# Fitting an antibody to a HypC-family hydrogenase chaperone

A lone tyrosine sits on a strand of this target, beside a helical stretch crowded with glutamates. The target is a HypC/HybG/HupF family hydrogenase formation chaperone from a Hydrogenedentes bacterium, and the binder is an antibody Fv. Every structure and binding outcome described here comes from prediction, and none has been measured.

Target sequence: MCLAIPGKVIQIDESDPTLRMAKVQFAGVIKEISLALTPEVTEGMYVLVHAGMAINAVDEEEAERILEEFEEADMNMEIPPEEPSA

Starting design: VH: EVQLQQSGPELEKPGASVKISCMASGYTFIGHYMNWVKQSNGKSLEWIGNIDPRPDKVRYNQKFKDKATLTVDKSSSTAYMQLKSLTSEDSAVYYCARTDQERLLSWVMDYWGQGTSVTVSS VL: DIVMTQSPATLSVTPGDRVSLSCRASQSIRRGLHWYQQKSHESPRLLIKYATESVIPSRFSGSGSGSDFTLSINSVEPEDVGVYYCQNNKISNNTFGSGTKLEIK

This is the structural model for those sequences.
Amino acid sequence: MCLAIPGKVIQIDESDPTLRMAKVQFAGVIKEISLALTPEVTEGMYVLVHAGMAINAVDEEEAERILEEFEEADMNMEIPPEEPSA
Amino acid sequence: EVQLQQSGPELEKPGASVKISCMASGYTFIGHYMNWVKQSNGKSLEWIGNIDPRPDKVRYNQKFKDKATLTVDKSSSTAYMQLKSLTSEDSAVYYCARTDQERLLSWVMDYWGQGTSVTVSS
Amino acid sequence: DIVMTQSPATLSVTPGDRVSLSCRASQSIRRGLHWYQQKSHESPRLLIKYATESVIPSRFSGSGSGSDFTLSINSVEPEDVGVYYCQNNKISNNTFGSGTKLEIK
Repeated sequence: MCLAIPGKVIQIDESDPTLRMAKVQFAGVIKEISLALTPEVTEGMYVLVHAGMAINAVDEEEAERILEEFEEADMNMEIPPEEPSA
Repeated sequence: EVQLQQSGPELEKPGASVKISCMASGYTFIGHYMNWVKQSNGKSLEWIGNIDPRPDKVRYNQKFKDKATLTVDKSSSTAYMQLKSLTSEDSAVYYCARTDQERLLSWVMDYWGQGTSVTVSS
Repeated sequence: DIVMTQSPATLSVTPGDRVSLSCRASQSIRRGLHWYQQKSHESPRLLIKYATESVIPSRFSGSGSGSDFTLSINSVEPEDVGVYYCQNNKISNNTFGSGTKLEIK
């Protein structure tokens, strides 16, 4: 089981139907995340993110539980690297 | 800078409804939940509920579920709270307050509006 | 539901005193406790988040975890007069304490 970080999908770019990208909010930052593996995801949903990609959709209760487990374990959450400037 | 500007004071009669606005600026509106809080005559603060600015999800304190309705207008970055069937017990100052963005599912209220006084006369 | 209990209700102090304000949760909330200051005729202001994280470098510090929490003011100044509220961070229960009023003798 890999470590994945919950994020909230705030905007989805549908301009390329073969490569859906989303702006996903993490702890104080917004990153672009691929939705290629999660076609069911819509704006406002929570997703688990690993390596710049959403791997699962989760509900708010599960996302909260995961975040509380990270906080309780005093672990540094891996936040996706900042996107390169254009 | 982050600002939450609330609508002005309201004076209403029992049984009426009122809609309070909270206009947000200086941040990405859809990235933060908006909370509403009641304060009666300097008494403790009561959380009414919050709303995700994408208006698919609202949470209410059960005490206020049948009293308050929370909505947003994303195009104007404005949150609204409607209070219905007003009674004298609804007389209070009402605040909007955004969550901070540091952690997901945080209910910390880092910026507050100036408050809106609602007075329900007998 | 979680009940937040603050004590004392009123605390009268002399400028320069080190003071402590107590907040207790009826069940464990881990570190999910926040502190606010409200001065007369003002909106509440966030001071401490998640029990210990100071928002502004200041004379205020927070401590505790689980169910017992403390807000400490290192050296009270007259501008610190106001009411201090604690708040729990449970997703289904956002609950404020009744407040501690800080006043100068």

Residues are numbered sequentially along each chain, without an antibody numbering scheme. At the start, the target's tyrosine, Y46, and the nearby E60 both hydrogen-bond to heavy-chain Y33 and pack against heavy-chain L105. Heavy-chain K57 and R59 also form salt bridges with target E60, while the light chain meets glutamates farther along the helical stretch. Each step alters the working design, the best one found so far.

## Step 1: Heavy-chain D52T and L104Y, light-chain R31P

Heavy-chain D52 in CDR-H2 forms a salt bridge with target K8, and heavy-chain L104 in CDR-H3 rests on target G7, Q25 and L67. Light-chain R31 in CDR-L1 grazes target E71.

With all three substituted, predicted affinity falls, and the starting design is kept. No reliable pose emerges, so contacts cannot explain the loss, and no single substitution can be blamed.

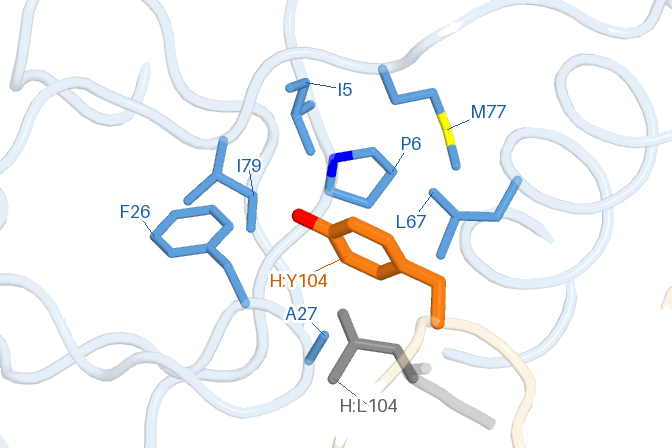
Heavy-chain L104Y is shown with target residues including P6, F26 and L67, with the old side chain in gray, the new one in orange and the target's residues in blue. In every panel, a dashed line is a polar contact in that particular model; the text goes by what most predictions agree on, which may be fewer bonds.

## Step 2: Heavy-chain G31L, Q101T and W107Q

In the heavy chain, G31 of CDR-H1 has no lasting target contact, while in CDR-H3, Q101 lies against target Q25 and W107 brushes target E64.

The variant is predicted to bind far more tightly and becomes the working design. Heavy-chain L31 covers target I10, heavy-chain T101 makes a backbone-to-backbone hydrogen bond with target G28, and heavy-chain Q107 has no steady partner. Target E61 also gains contacts with heavy-chain R59 and light-chain I91. Both the nonpolar packing and the backbone pairing may contribute, but their effects cannot be separated.

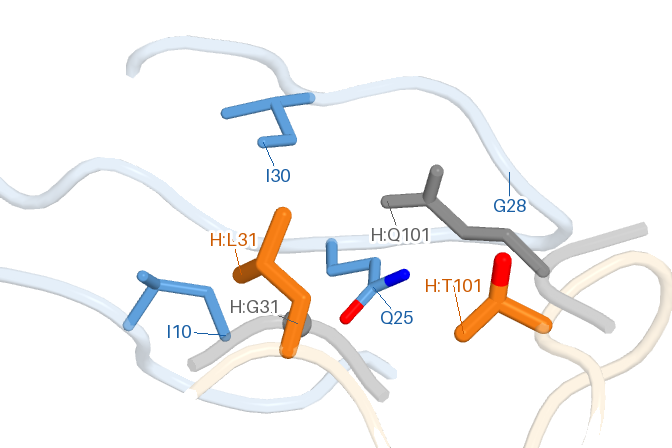
Heavy-chain Q101T and G31L appear with target I10, Q25, G28 and I30.

## Step 3: Heavy-chain R54L

This CDR-H2 arginine lies against target E43, forms a salt bridge with it, and hydrogen-bonds to the backbone of target I10.

Leucine is expected to help and is carried forward. It nestles against target I10, E43 and G44 and makes a backbone hydrogen bond to target K8. This close fit probably outweighs the lost salt bridge, even though heavy-chain D52 now sits near the like charge of target E60.

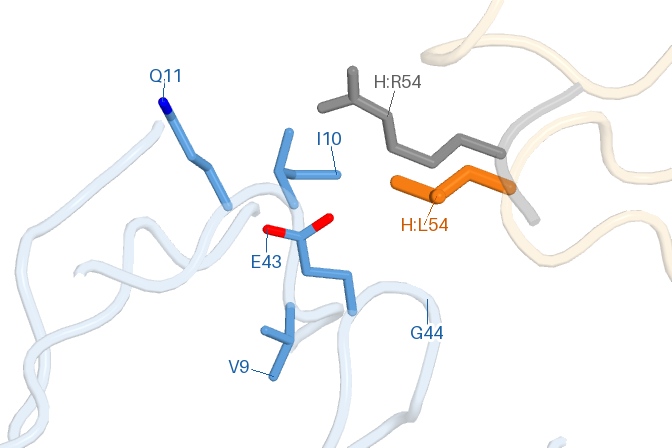
Heavy-chain R54L is drawn with target residues including I10, E43 and G44.

## Step 4: Heavy-chain L104P

In the working design, this CDR-H3 leucine touches target P6, G7, Y46 and L67.

The proline variant is predicted to bind worse, so leucine stays. Of those target contacts, only L67 survives. Proline's compact ring probably cannot reach across the patch, and it may also constrain the loop.

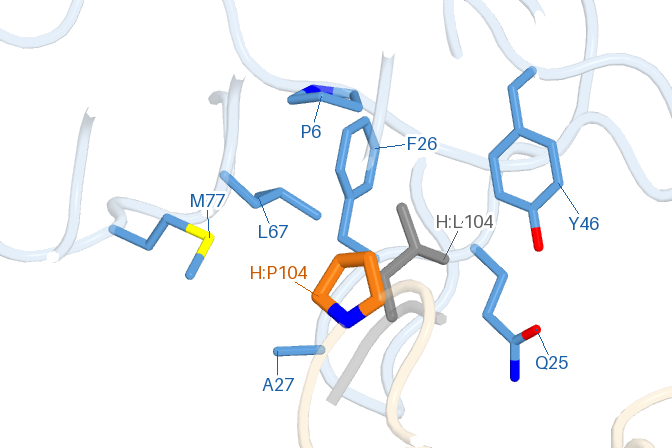
Heavy-chain L104P is shown with target residues including P6, Y46 and L67.

## Step 5: Light-chain I91M

This CDR-L3 isoleucine leans on target E60 and E64, with a backbone hydrogen bond to the latter.

Predicted affinity hardly moves, and isoleucine is retained. Methionine preserves these contacts and also reaches target E61, while heavy-chain Y33 loses its packing against target E60. The exchange appears roughly even.

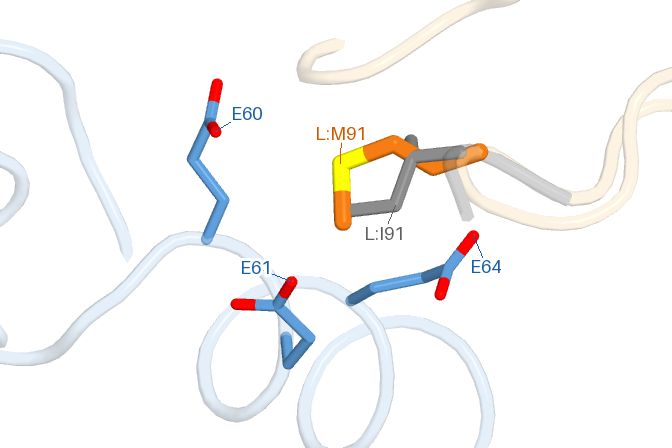
Light-chain I91M appears beside target E60, E61 and E64.

## Step 6: Light-chain R30L

This CDR-L1 arginine now lies against target E71 and pairs with its charge.

Predicted affinity rises with leucine, which joins the working design. It spreads over target E68, E71, E72 and M75, and the neighbouring light-chain R31 also gains contact with that methionine. Glutamates have nonpolar methylene groups beneath their charged tips. Covering these and the methionine seems to be worth more here than the salt bridge.

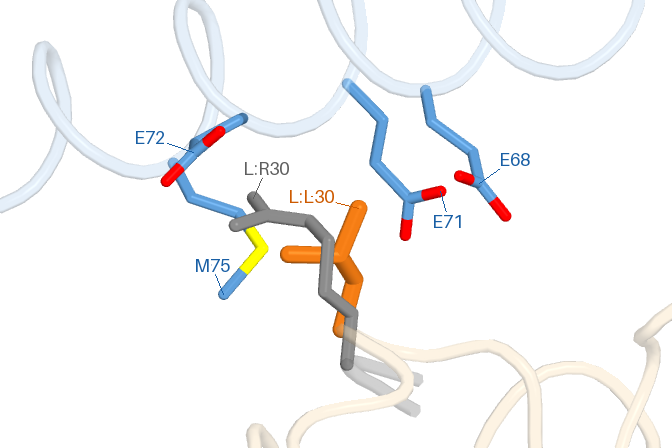
Light-chain R30L is drawn with target E68, E71, E72 and M75.

## Step 7: Light-chain N89D

This CDR-L3 asparagine makes only glancing contact with target E64.

Aspartate is expected to hurt badly and is not kept. Its own contact remains marginal, but light-chain L30 and R31 both leave target M75, and light-chain K90 loses its salt bridge to target E64. A plausible cause is that negative charge near the acidic helix unsettles the light-chain loops.

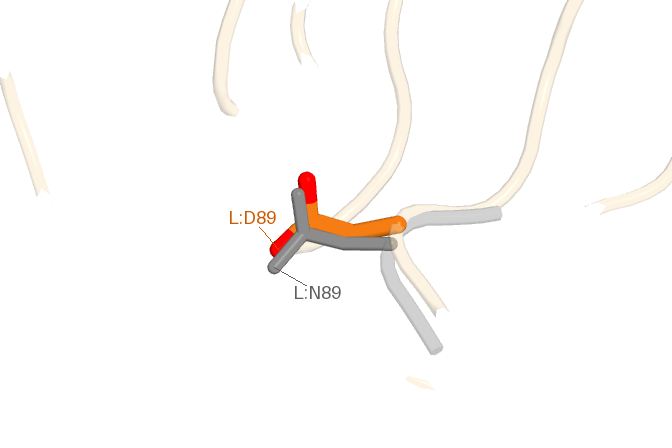
Light-chain N89D is shown with no target residue close enough to draw.

## Step 8: Light-chain N93S

Farther along CDR-L3, this asparagine has no consistent target contact.

Serine is predicted to be harmless but brings no gain, so the working design stands. It finds no partner either, which probably explains the indifference.

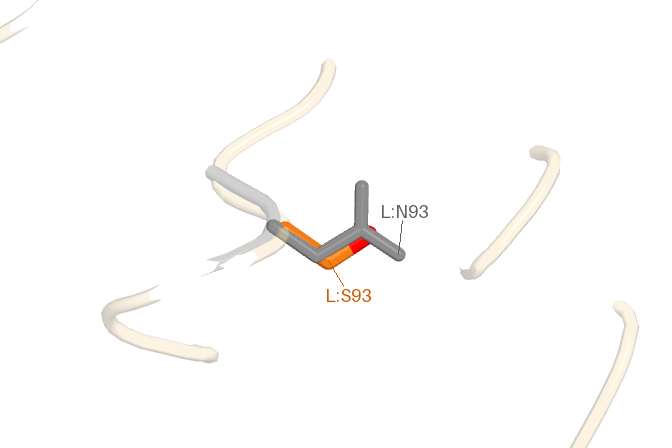
Light-chain N93S appears without any target residue in drawing range.

## Step 9: Light-chain N94L

The adjacent CDR-L3 asparagine also lacks a stable target contact.

The leucine variant is predicted to bind about as well, and asparagine remains. Leucine does not engage the target either, suggesting that nonpolar bulk adds little without a surface to cover.

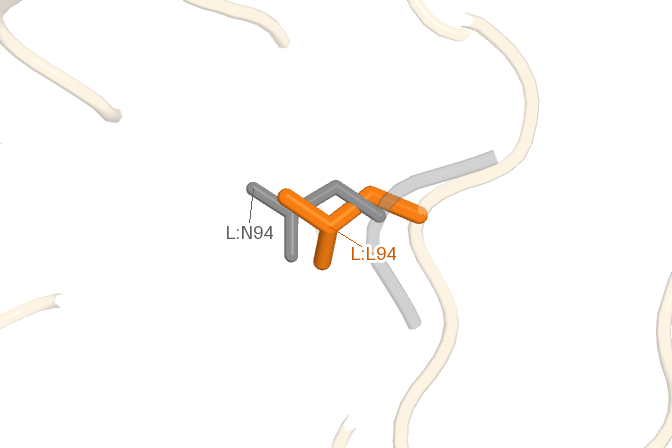
Light-chain N94L is pictured with no target residue near enough to include.

## Step 10: Light-chain I91L

This CDR-L3 isoleucine now touches target E60, E61 and E64, and keeps its backbone hydrogen bond to the last.

Leucine leaves predicted affinity essentially unchanged and is not adopted. It holds the hydrogen bond and the packing against target E60 and E61, although light-chain K90 loses its bridge to target E64. As with methionine, the position seems to accept similarly sized nonpolar side chains that preserve the backbone bond.

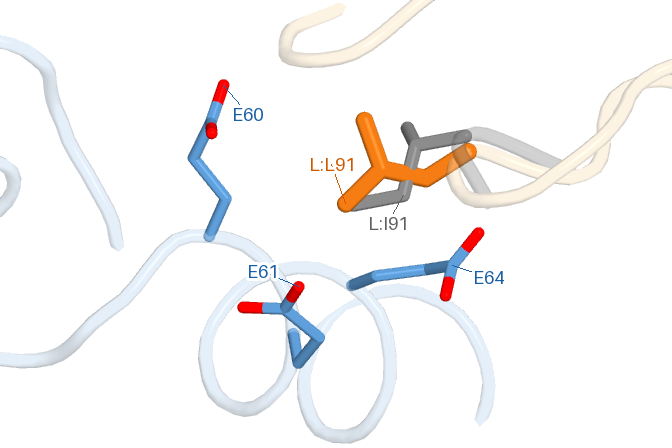
Light-chain I91L is shown beside target E60, E61 and E64.

## Step 11: Heavy-chain Y33K and T99V, light-chain I91L

Heavy-chain Y33 in CDR-H1 hydrogen-bonds to target Y46 and E60, and heavy-chain T99 in CDR-H3 has no steady target partner. Light-chain I91 lies against target E60, E61 and E64.

Together the substitutions are predicted to be harmless, and the working design is unchanged. Heavy-chain K33 forms a salt bridge with target E60, heavy-chain V99 remains unengaged, and light-chain L91 keeps the backbone bond to target E64. Lysine may stand in for tyrosine as a polar partner, though offsetting effects within the trio are possible.

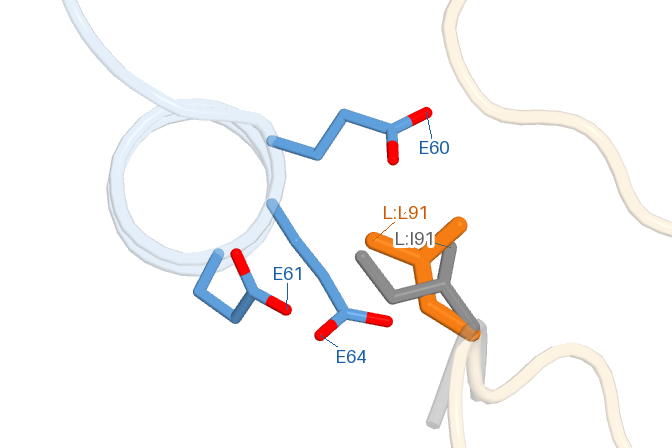
Light-chain I91L is drawn with target E60, E61 and E64.

## Step 12: Light-chain K90E

This CDR-L3 lysine forms salt bridges with target E64 and E68.

With the charge reversed, the design is predicted to bind more weakly, so lysine stays. The new glutamate sits near the same two carboxylates, and repulsion most likely replaces attraction.

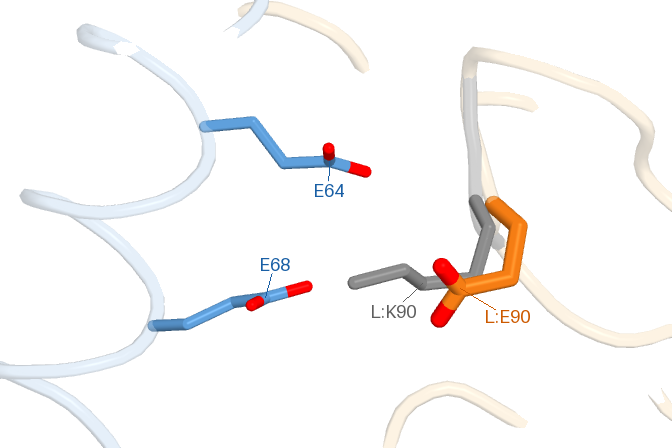
Light-chain K90E appears with target E64 and E68.

## Step 13: Heavy-chain Y33F

This CDR-H1 tyrosine hydrogen-bonds to target Y46 and E60. Phenylalanine has the same ring without the hydroxyl.

Predicted affinity falls sharply, and tyrosine is retained. The binder shifts, the ring settles against target A27 and G28, and heavy-chain L54 leaves target G44. Since lysine is tolerated within the combination of step 11, a polar link to target E60 probably matters more than the ring.

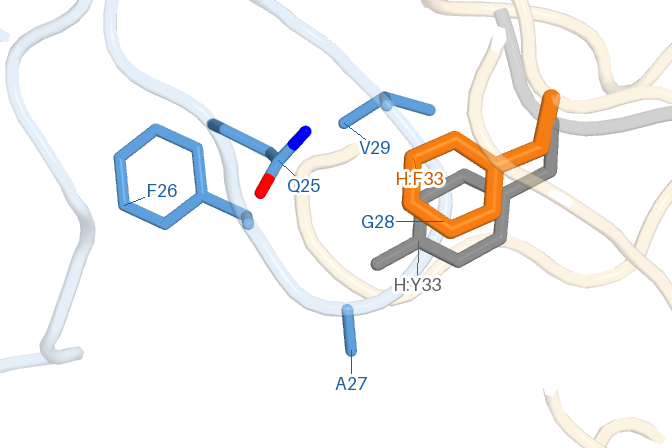
Heavy-chain Y33F is shown with target Q25 through V29, the old binder overlaid on the new pose.

## Step 14: Heavy-chain L54W, T101Y and L104I

Heavy-chain L54 contacts target I10, E43 and G44 and has a backbone hydrogen bond to target K8. Heavy-chain T101 pairs with the backbone of target G28, and heavy-chain L104 covers target P6, G7, Y46 and L67.

The combination is predicted to be very harmful and is set aside. Heavy-chain W54 engages only target E43, and heavy-chain Y101 rests on target Q25, while the bond to target G28 passes to heavy-chain E102. Heavy-chain I104 keeps leucine's partners and adds target Q25 and F26. The large aromatics may fit poorly, but none of the three substitutions is tested alone.

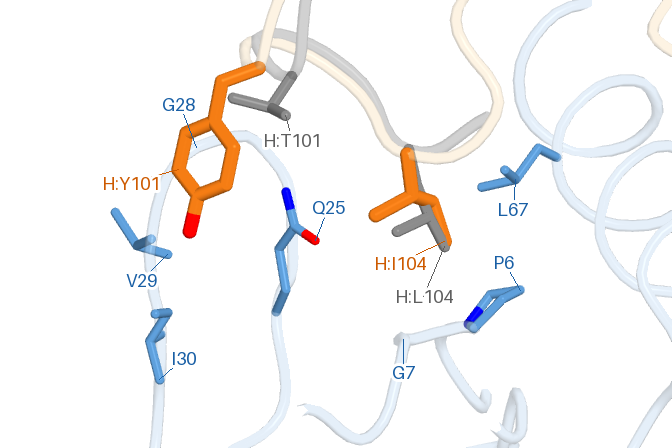
Heavy-chain L104I and T101Y appear with target residues including P6, Q25, G28 and L67.

## Step 15: Heavy-chain L105Y

This CDR-H3 leucine sits where the target's strand meets its helix, against target Y46, E60, A63 and E64.

Tyrosine is expected to hurt greatly, so leucine remains. The ring touches target A63, E64 and L67, giving up Y46 and E60, and CDR-L1 loses packing against target E72 and M75. Tyrosine is probably too large for this junction and disturbs how the binder sits along the helix.

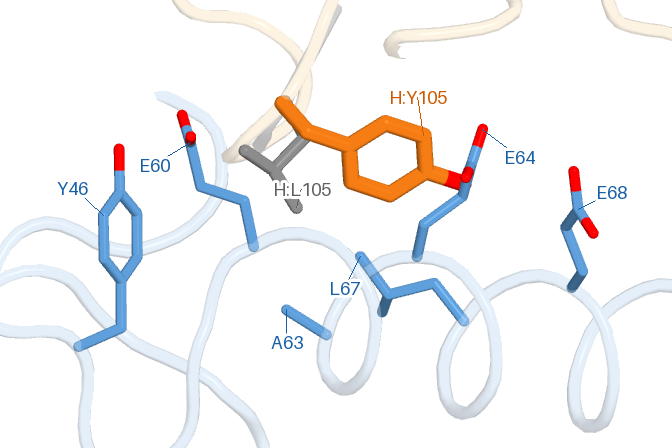
Heavy-chain L105Y is drawn with target residues including Y46, E60, A63, E64 and L67.

## Step 16: Light-chain L30E

The CDR-L1 leucine from step 6 covers target E68, E71, E72 and M75.

The glutamate variant is predicted to bind far more weakly and is dropped. Its carboxylate lies near target E71 and E72, and its packing shrinks to the latter alone. Light-chain R31 also loses its backbone bond to target E71 and its contact with target M75. Repulsion and lost packing probably compound each other, consistent with the predicted order of leucine over both arginine and glutamate.

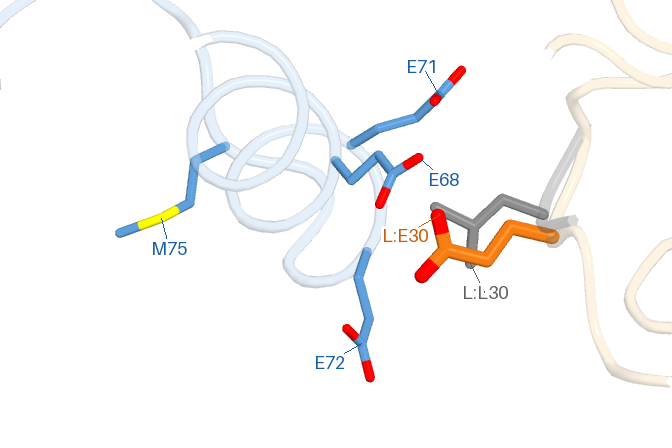
Light-chain L30E is shown beside target E68, E71, E72 and M75.

## Step 17: Heavy-chain P55E

This CDR-H2 proline rests against target G44.

Predicted affinity drops steeply, and proline is kept. The glutamate finds no lasting partner, the pose moves, and heavy-chain L54 loses its backbone bond to target K8 and its packing against target E43. Proline may hold the loop in shape, and an added acid may also be unwelcome on this surface.

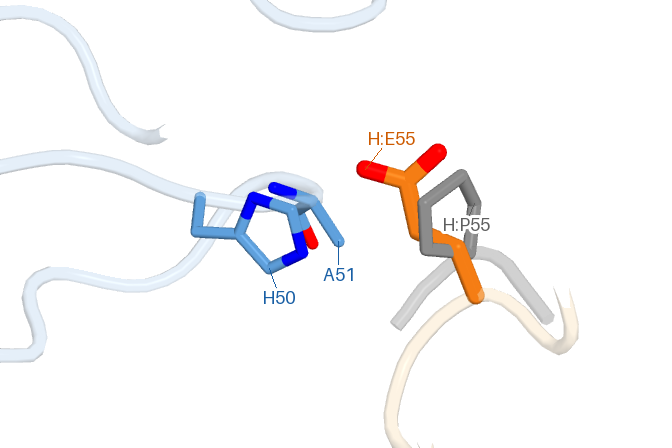
Heavy-chain P55E appears with target H50 and A51, the old binder overlaid on the new pose.

## Step 18: Heavy-chain K57Y and R59Y, light-chain L30E

In CDR-H2, heavy-chain K57 forms a salt bridge with target E60, and heavy-chain R59 pairs with target E60 and E61. Light-chain L30 lies across target E68, E71, E72 and M75.

This variant is predicted to bind far worse, and the working design stands. No dependable pose is available to explain why. Light-chain L30E is already predicted to be very harmful alone, so the cost of removing the two positive charges remains unknown.

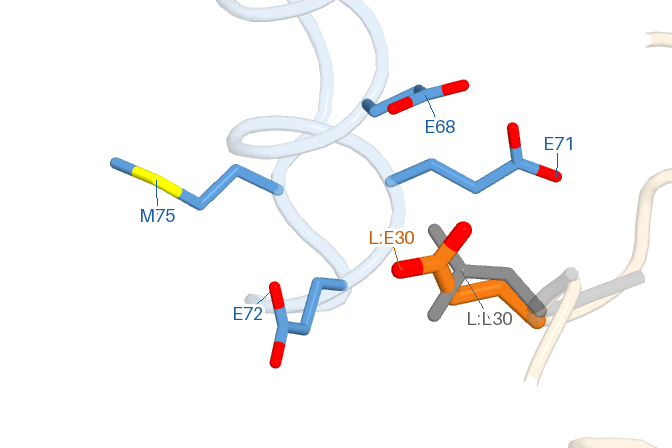
Light-chain L30E is drawn with target E68, E71, E72 and M75.

## The resulting design

The best design is the one reached in step 6, carrying heavy-chain G31L, R54L, Q101T and W107Q with light-chain R30L. It is predicted to bind far better than the starting design, and its interface is modelled with confidence.

Final design: VH: EVQLQQSGPELEKPGASVKISCMASGYTFILHYMNWVKQSNGKSLEWIGNIDPLPDKVRYNQKFKDKATLTVDKSSSTAYMQLKSLTSEDSAVYYCARTDTERLLSQVMDYWGQGTSVTVSS VL: DIVMTQSPATLSVTPGDRVSLSCRASQSILRGLHWYQQKSHESPRLLIKYATESVIPSRFSGSGSGSDFTLSINSVEPEDVGVYYCQNNKISNNTFGSGTKLEIK

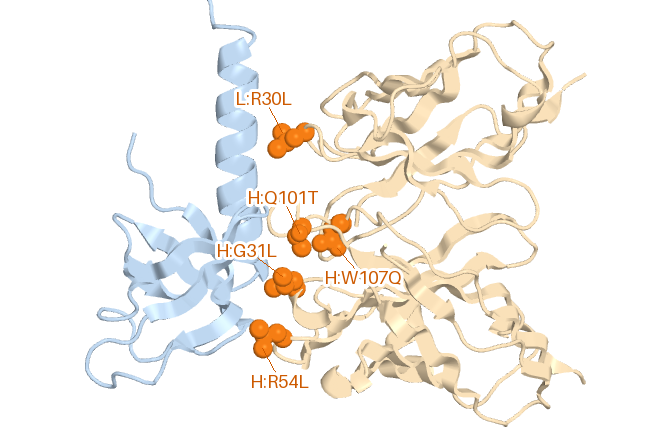
The whole complex is shown with the target in pale blue, the binder in pale orange, and side chains that differ from the start as orange spheres.

## What this target wants from a binder

At the centre of the site, the predictions favor a hydrogen-bond donor at heavy-chain 33 that reaches target E60, with leucines at heavy-chain 104 and 105 around target Y46 and L67. Near target I10 and G44, they favor leucine at heavy-chain 54 followed by proline. Heavy-chain L31, T101 and Q107 are supported only as a group.

Along the acidic helix, the predictions favor leucine at light-chain 30, reaching target M75, and a positive charge at light-chain 90. Heavy-chain K57 and R59 supply further salt bridges, though their individual worth is untested. Light-chain 91 accepts isoleucine, leucine or methionine, and the substitutions tried at light-chain 93 and 94 make little difference.

The predictions disfavor new acids at light-chain 30, 89 and 90 or heavy-chain 55, as well as phenylalanine at heavy-chain 33, proline at heavy-chain 104 and tyrosine at heavy-chain 105. Overall, they favor leucine-sized side chains on the target's nonpolar patches, with hydrogen-bond donors and positive charges facing the glutamate tips.